A tryptophan stood out at this site, in the loop just past a strand near the N-terminus of the target, an F-box domain-containing protein from Lasiodiplodia. The binder was a 92-residue minibinder. All structures and binding effects were computed, not measured.

Target: MKSSLTKLAIEWVPVSEPDVEALVLSSPHLTEFRLYSLVASDRRLHGTNFSLLQRALLRAKRLARVDIRLRWWPPHVSAEAIQQVTYDAFRGFAELSHLEELRIPICALMGWEVPERVHEVRGDELLPSSLRTLTLTQGLGEVSGYQWTPWPTAALCWGLLSGASKRLPRLQRLAIQRVPRQEWQVWLQPGSPIGQAAAAEGVEWDASRVGTD

Starting binder: SSPRGRIIASNDDESVVVGFSFGSGSLIITVVKSDSSDDSSSSAIVISFDLDDDDDDDDDEVDELIRRLEEEGVDPTFAVVVLLFSLAFAFL

This is the structural model for those sequences.
């Protein structure tokens, strides 16, 4: 049975990935999807795996807005528990040809580990040509050993902005949110290296919501 | 007393918001249906599940929720919200 849903938001409700997949697959008119998911920090509750959600979202061809947030549960996570969590990065956003707005934790977009040559990342391999706004959040990064610190994240932003006028021709805004303000102070200004790179490609650099929960 | 989570499902005509919160020994589910074009056309269902009972009568509670949604005229399109509710129960 197909549903007439155009918006589905699941905010901090513990649902299974297969149920979310079934709901998305049954909703061919879906244009807006939000998932705020809790990530368990002990061995009985494994980390988030996007494989089923990835397959479902790729079939939701009308998706225009996707908003994904991740939070540790419980909120205090040991470094040992973190090493036991494995993420498959979401692969397939480039195929969502109507996607205009994406808000996502960096680790969900890129994976838990920083690639060796992250500054050479190709935006058109990760993101669709329809994209107008990309918002990156720290998500899950409140823990020791998290690799997406300001420098690798800046290198990611640099790679995404490199040639963006050709690779992501509709991109209007690159934003960073929910990161610690003190660590990110140098990146907050439009005249920062990232702000300058963004301006050269006609992209707004938006750090106005740094530290916003 | 604070909500633990919610699900929002909408189409062009209407919106359903399902809120989940905990009271004294109970899981409280609030379902609010509203007409997208007329904010004076809304209805609400509140169902309370007793959490101190260990037996497997959750199916009866789900059936009651479905029956009440049908009485309120909730479109079958939103029935999937009920399925998500049953699994939220499983995580408790």
């Amino acid at each position: 049975m197909k549903s007439s849903l155009t918006k589905l938001a699941i905010e901090w409700v513990p649902v299974s990935e297969p149920d979310v997949e079934a709901l998305v697959l049954s909703s061919p008119h879906l244009t807006e999807f939000r998932l705020y998911s809790l990530v368990a920090s002990d061995r009985r509750l494994h980390g988030t795996n996007f494989s089923l959600l990835q397959r479902a979202l790729l079939r939701a061809k009308r998706l225009a807005r996707v908003d994904i947030r991740l939070r540790w549960w419980p909120p205090h996570v040991s470094a040992e528990a973190i090493q036991q969590v494995t993420y498959d990065a979401f692969r397939g956003f480039a195929e969502l040809s109507h996607l205009e707005e994406l808000r996502i934790p960096i680790c969900a977009l890129m994976g838990w580990e920083v690639p060796e040559r992250v500054h050479e990342v190709r935006g058109d391999e990760l993101l669709p040509s329809s994209l107008r706004t990309l918002t990156l959040t720290q998500g899950l990064g409140e823990v020791s050993g998290y690799q997406w610190t300001p420098w690798p994240t800046a290198a990611l932003c640099w790679g995404l902005l490199s040639g963006a006028s050709k690779r992501l021709p509709r991109l209007q805004r690159l934003a960073i949110q929910r990161v610690p303000r003190q660590e990110w102070q140098v990146w907050l200004q439009p005249g920062s290296p990232i702000g300058q790179a963004a301006a050269a490609e006609g992209v707004e650099w938006d750090a106005s919501r740094v530290g916003t929960d | 007393s604070s909500p633990r989570g919610r699900i929002i499902a909408s189409n062009d005509d209407e919106s359903v918001v399902v809120g989940f919160s905990f009271g004294s020994g109970s899981l409280i589910i609030t379902v609010v249906k509203s007409d997208s074009s007329d904010d004076s056309s809304s209805s609400a269902i509140v169902i309370s599940f007793d959490l101190d009972d260990d037996d497997d009568d959750d199916d009866d509670e789900v059936d009651e929720l479905i029956r009440r949604l049908e009485e309120e005229g909730v479109d079958p399109t939103f029935a999937v919200v009920v399925l998500l509710f049953s699994l939220a129960f499983a995580f408790l």

The binder's first strand paired with the target's strand from Thr6 to Glu11, which precedes that tryptophan, Trp12. Binder Arg6 formed a salt bridge with target Glu11, and the binder's second helix rested against target Leu5, Val15 and Leu23.

## Design 1

I8V with N11E was predicted to weaken binding greatly. No reliable pose emerged. Binder Ile8 had paired with and packed against target Ala9, while binder Asn11 had hydrogen-bonded to target Ser4. Valine offers less packing surface and glutamate cannot donate a side-chain hydrogen bond, so either swap could have been responsible.

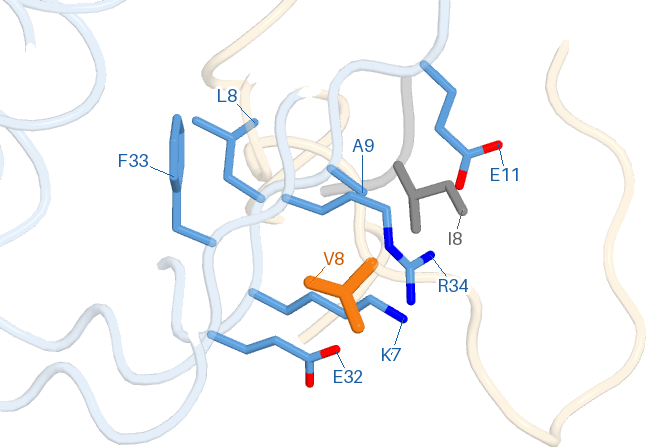
I8V on the earlier pose near target Lys7, Ala9 and Glu11, with the old side chain gray, the new one orange and target residues blue. Throughout, dashed lines are the polar contacts of just the one model drawn; some don't hold up in repeat predictions, and the text doesn't count them.

## Design 2

With I7L, A9D and F91M, predicted affinity decreased sharply. The binder could not be placed with confidence. Its Ile7 had touched target Val13, and its Phe91 had only grazed target Pro14 and Ser16. A9D, putting a charge where alanine had met target Leu5, was a plausible cause.

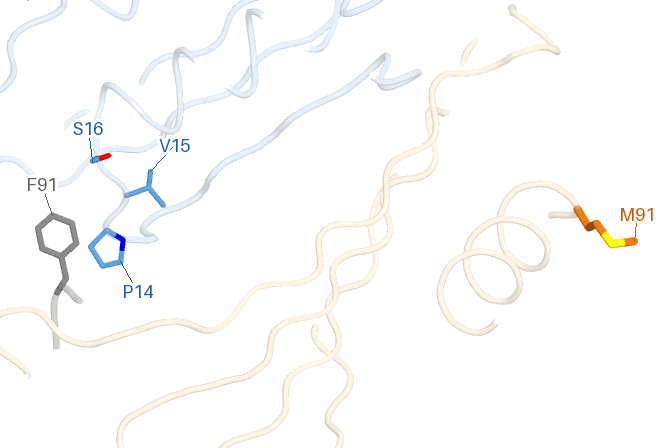
F91M on the earlier pose beside target Pro14, Val15 and Ser16.

## Design 3

G5S, I7L and F20Y left predicted binding about the same. Binder Ser5 added a hydrogen bond to the backbone of target Trp12, and binder Leu7 moved from target Val13 to Ile10. Binder Tyr20 lost phenylalanine's contact with Val13, so gains and losses may have cancelled.

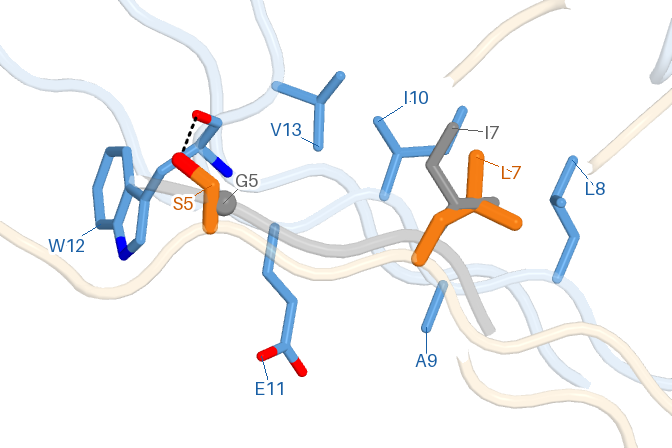
I7L and G5S along target Ile10, Trp12 and Val13.

## Design 4

R4H, R6H and A88T were predicted to be tolerated, with no clear gain. In a shifted pose, binder His6 kept the backbone pairing with target Glu11 but lost the salt bridge. Binder Thr88 packed against target Val15, perhaps compensating, while position 4 still only brushed target Trp12.

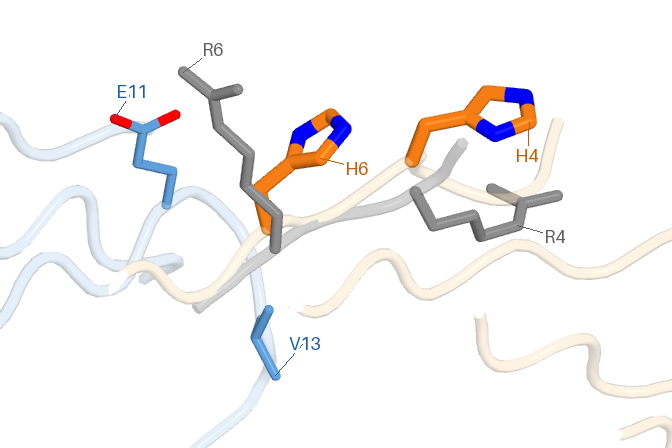
R6H and R4H with target Glu11 and Val13.

## Design 5

G5A, A9R and D12T were predicted to be severely damaging. The pose became uncertain. Binder Gly5 and Asp12 had made only glancing contacts. As in design 2, a charged residue replaced the alanine facing target Leu5, suggesting that this spot needs a nonpolar side chain.

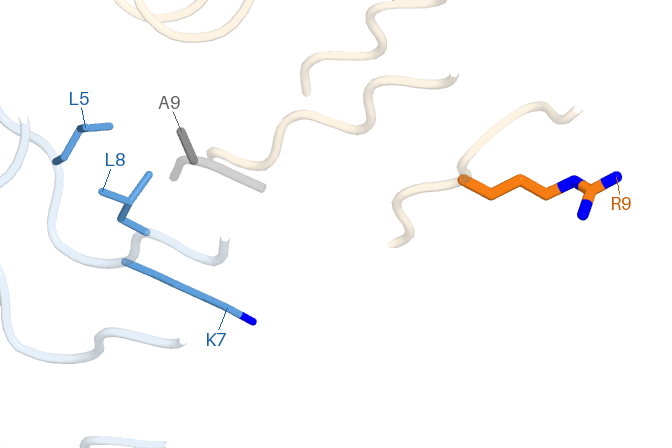
A9R on the earlier pose near target Leu5, Lys7 and Leu8.

## Design 6

The modelled interface improved with P3L, R4V and F89A, and this design became the current lead. Binder Pro3 had made no lasting contact, whereas leucine reached target Leu38 and Trp73. That hydrophobic packing was the likeliest gain, since binder Val4 merely skimmed target Trp12 and Ala89 stayed clear. The pose shifted, drawing binder Thr77 and Phe78 off target Leu5.

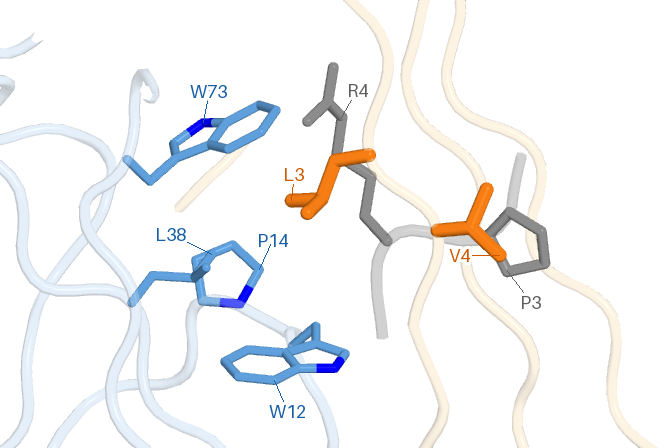
P3L and R4V, with the old binder laid onto the new pose, near target Trp12, Leu38 and Trp73.

## Design 7

S10A made no real difference to predicted affinity. Binder position 10 bonded to target Thr6 and Lys7 through its backbone, which alanine did equally well, so the hydroxyl appeared dispensable.

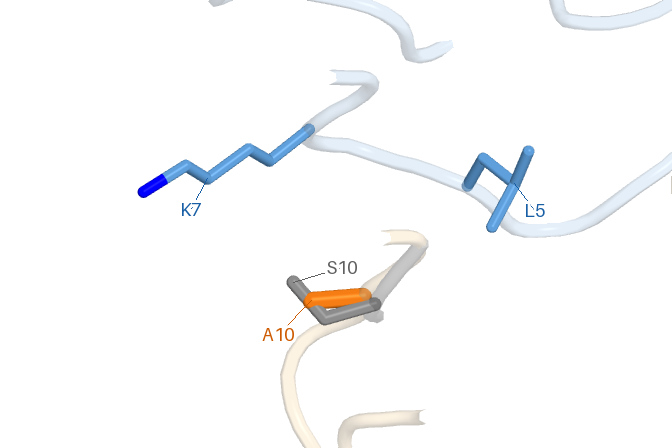
S10A beside target Leu5 and Lys7.

## Design 8

G5S, A9I and T77D were predicted to strengthen binding, and all were carried forward. Binder Ile9 reached target Leu8 as well as Leu5, fitting a preference for nonpolar bulk. Binder Ser5 hydrogen-bonded to and packed against target Trp12, and binder Asp77 met target Ser3. As the pose shifted, binder Leu3 also gained target Trp12 and Arg71. No single swap could take the credit.

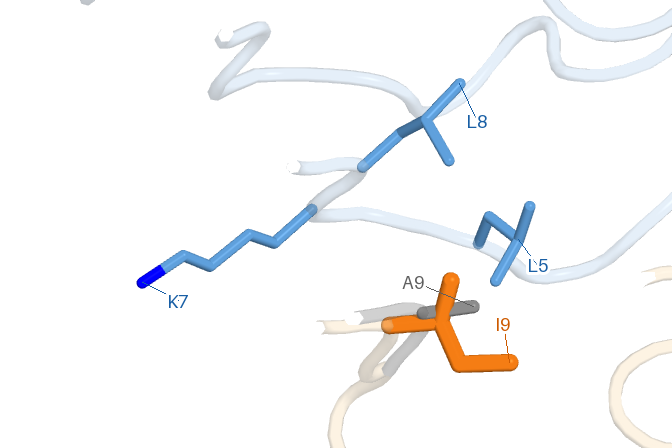
A9I with target Leu5, Lys7 and Leu8.

## Design 9

The variant carrying L3I, I8L and D75F was predicted to bind worse than the current lead. Binder Ile3, branching closer to the backbone than leucine, lost target Leu38. Binder Leu8 traded target Lys7 for Glu11. Binder Phe75 reached target Leu5, but the pose moved and the second helix lost contacts with target Leu5 and Leu23, which may have outweighed that gain.

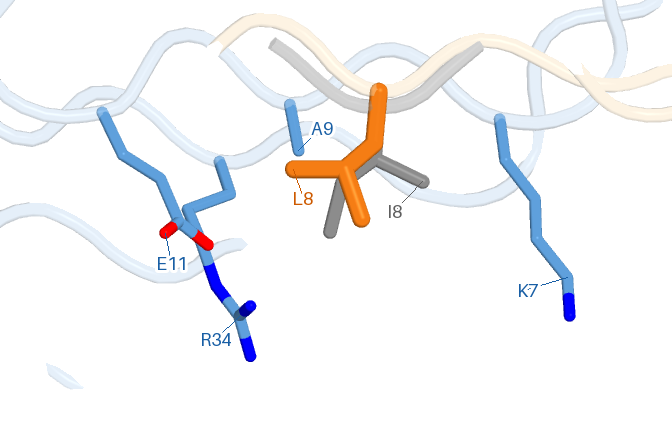
I8L among target Lys7, Ala9, Glu11 and Arg34.

## Design 10

Under R6I and A88G, the modelled interface deteriorated badly. No dependable pose remained. Isoleucine could not replace binder Arg6's salt bridge to target Glu11, although design 4 had managed without it. Glycine removed the methyl that binder Ala88 set against target Val15 and may also have destabilized the helix.

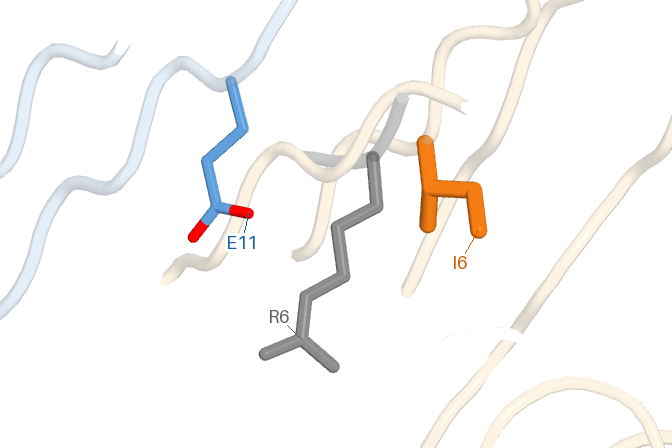
R6I beside target Glu11.

## Design 11

S10A, now on the newer lead, was again predicted to be neutral. The backbone bonds to target Thr6 and Lys7 persisted, though binder Ile9 slipped off target Leu8.

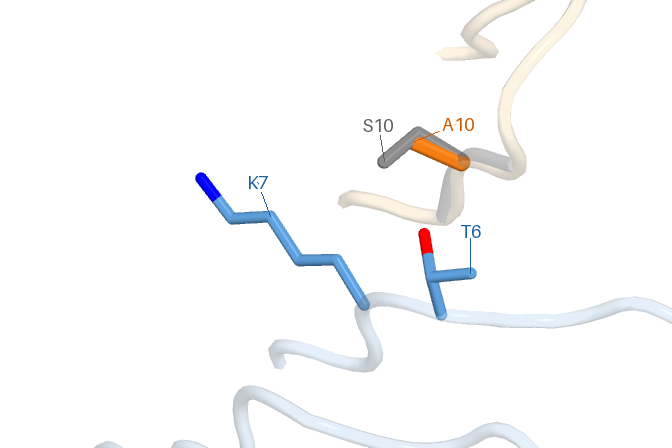
S10A with target Thr6 and Lys7.

## Design 12

Predicted binding was essentially unchanged by S1T. Binder Ser1 had touched target Pro75 and threonine did not, so this terminal contact seemed to matter little.

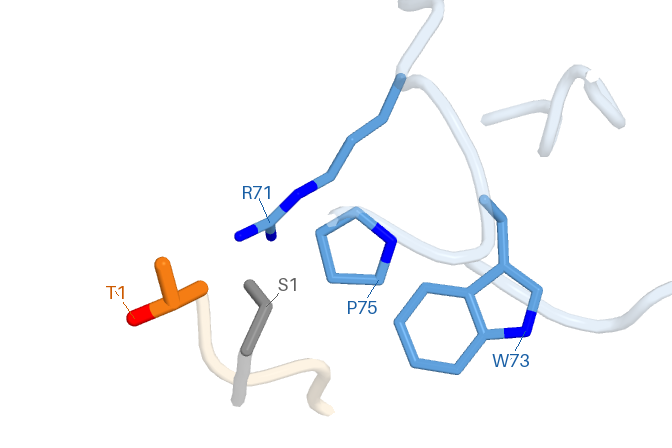
S1T near target Arg71, Trp73 and Pro75.

## Design 13

Predicted affinity increased with E14Q, which joined the current lead. Neither side chain at binder position 14 made steady contact with the target. Elsewhere, binder Asp75 and Asp77 gained hydrogen bonds to target Ser4. Removing a negative charge may have acted indirectly, but the contacts did not show how.

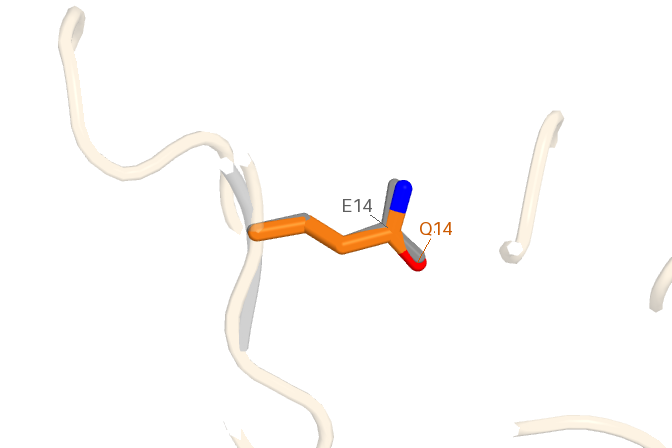
E14Q, with no target residue close enough to draw.

## Design 14

L3K, I7E and D75I were predicted to weaken binding drastically. The model found no convincing placement. Charges replaced binder Leu3, which had nestled among target Trp12, Leu38, Arg71 and Trp73, and binder Ile7, which had met target Val13. Both probably suited those largely nonpolar surfaces poorly. D75I also removed a side chain able to hydrogen-bond to target Ser4.

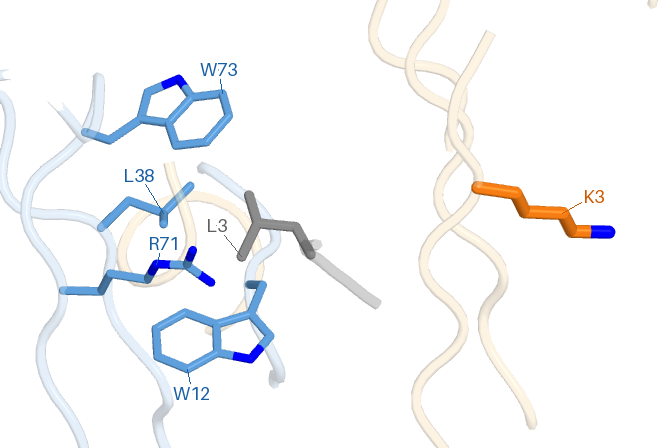
L3K on the earlier pose among target Trp12, Leu38, Arg71 and Trp73.

## Design 15

S2W, L3V and R6H gave a design predicted to bind much worse. Binder Trp2 lost serine's backbone bond to target Arg71, binder Val3 lost all of leucine's packing, and binder His6 gave up the salt bridge to target Glu11. Because R6H had been tolerated in design 4, suspicion fell on the other swaps, with valine perhaps too short to reach.

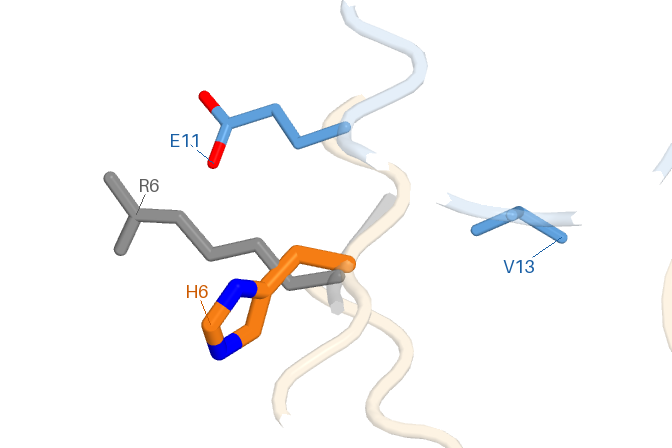
R6H beside target Glu11 and Val13.

## Design 16

I7L with F91G was predicted to be advantageous, and both were kept. Binder Leu7 only brushed target Leu8 to Ile10 and Val13, where isoleucine had packed against Val13. Binder position 91 had no stable contact before or after, and binder Asp75 lost its bond to target Ser4. The contacts did not explain the gain.

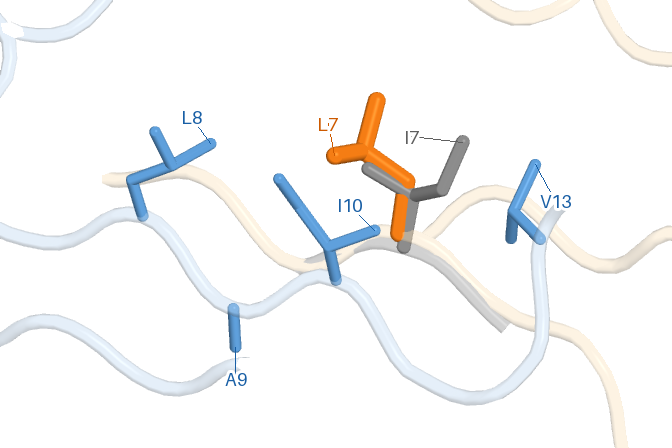
I7L alongside target Leu8, Ala9, Ile10 and Val13.

## What the predictions favored

Design 16 was the best overall, with a confidently modelled interface and far better predicted binding than the start. It carried P3L, R4V, G5S, I7L, A9I, E14Q, T77D, F89A and F91G.

Final binder: SSLVSRLIISNDDQSVVVGFSFGSGSLIITVVKSDSSDDSSSSAIVISFDLDDDDDDDDDEVDELIRRLEEEGVDPDFAVVVLLFSLAAAGL

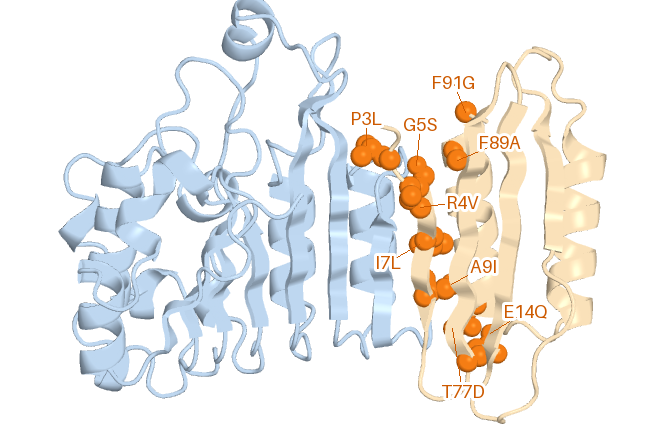
The final complex, with the target pale blue, the binder pale orange and side chains that differ from the start as orange spheres.

The predictions favored a binder strand paired with target Thr6 to Glu11 through the backbones of binder positions 6, 8 and 10, with serine or alanine equally suitable at 10. Along it, binder Ser5 bonded to target Trp12, binder Arg6 met target Glu11, and binder Ile8 covered target Ala9. Hydrophobic side chains were preferred at binder position 3, with leucine against target Trp12, Leu38 and Trp73, and at position 9, with isoleucine against target Leu5 and Leu8.

Target Ser4 took polar partners, binder Asn11 and Asp77. Nonpolar binder residues completed the interface: Phe20 on target Val13, Phe78 on Leu5, Val81 and Phe85 on Leu23, and Ala88 on Val15.

The predictions disfavored charges at binder positions 3, 7 and 9, isoleucine or valine at 3, replacing Ile8, and combining Ile6 with Gly88. Each of these came bundled with other swaps, so its individual cost remained an inference.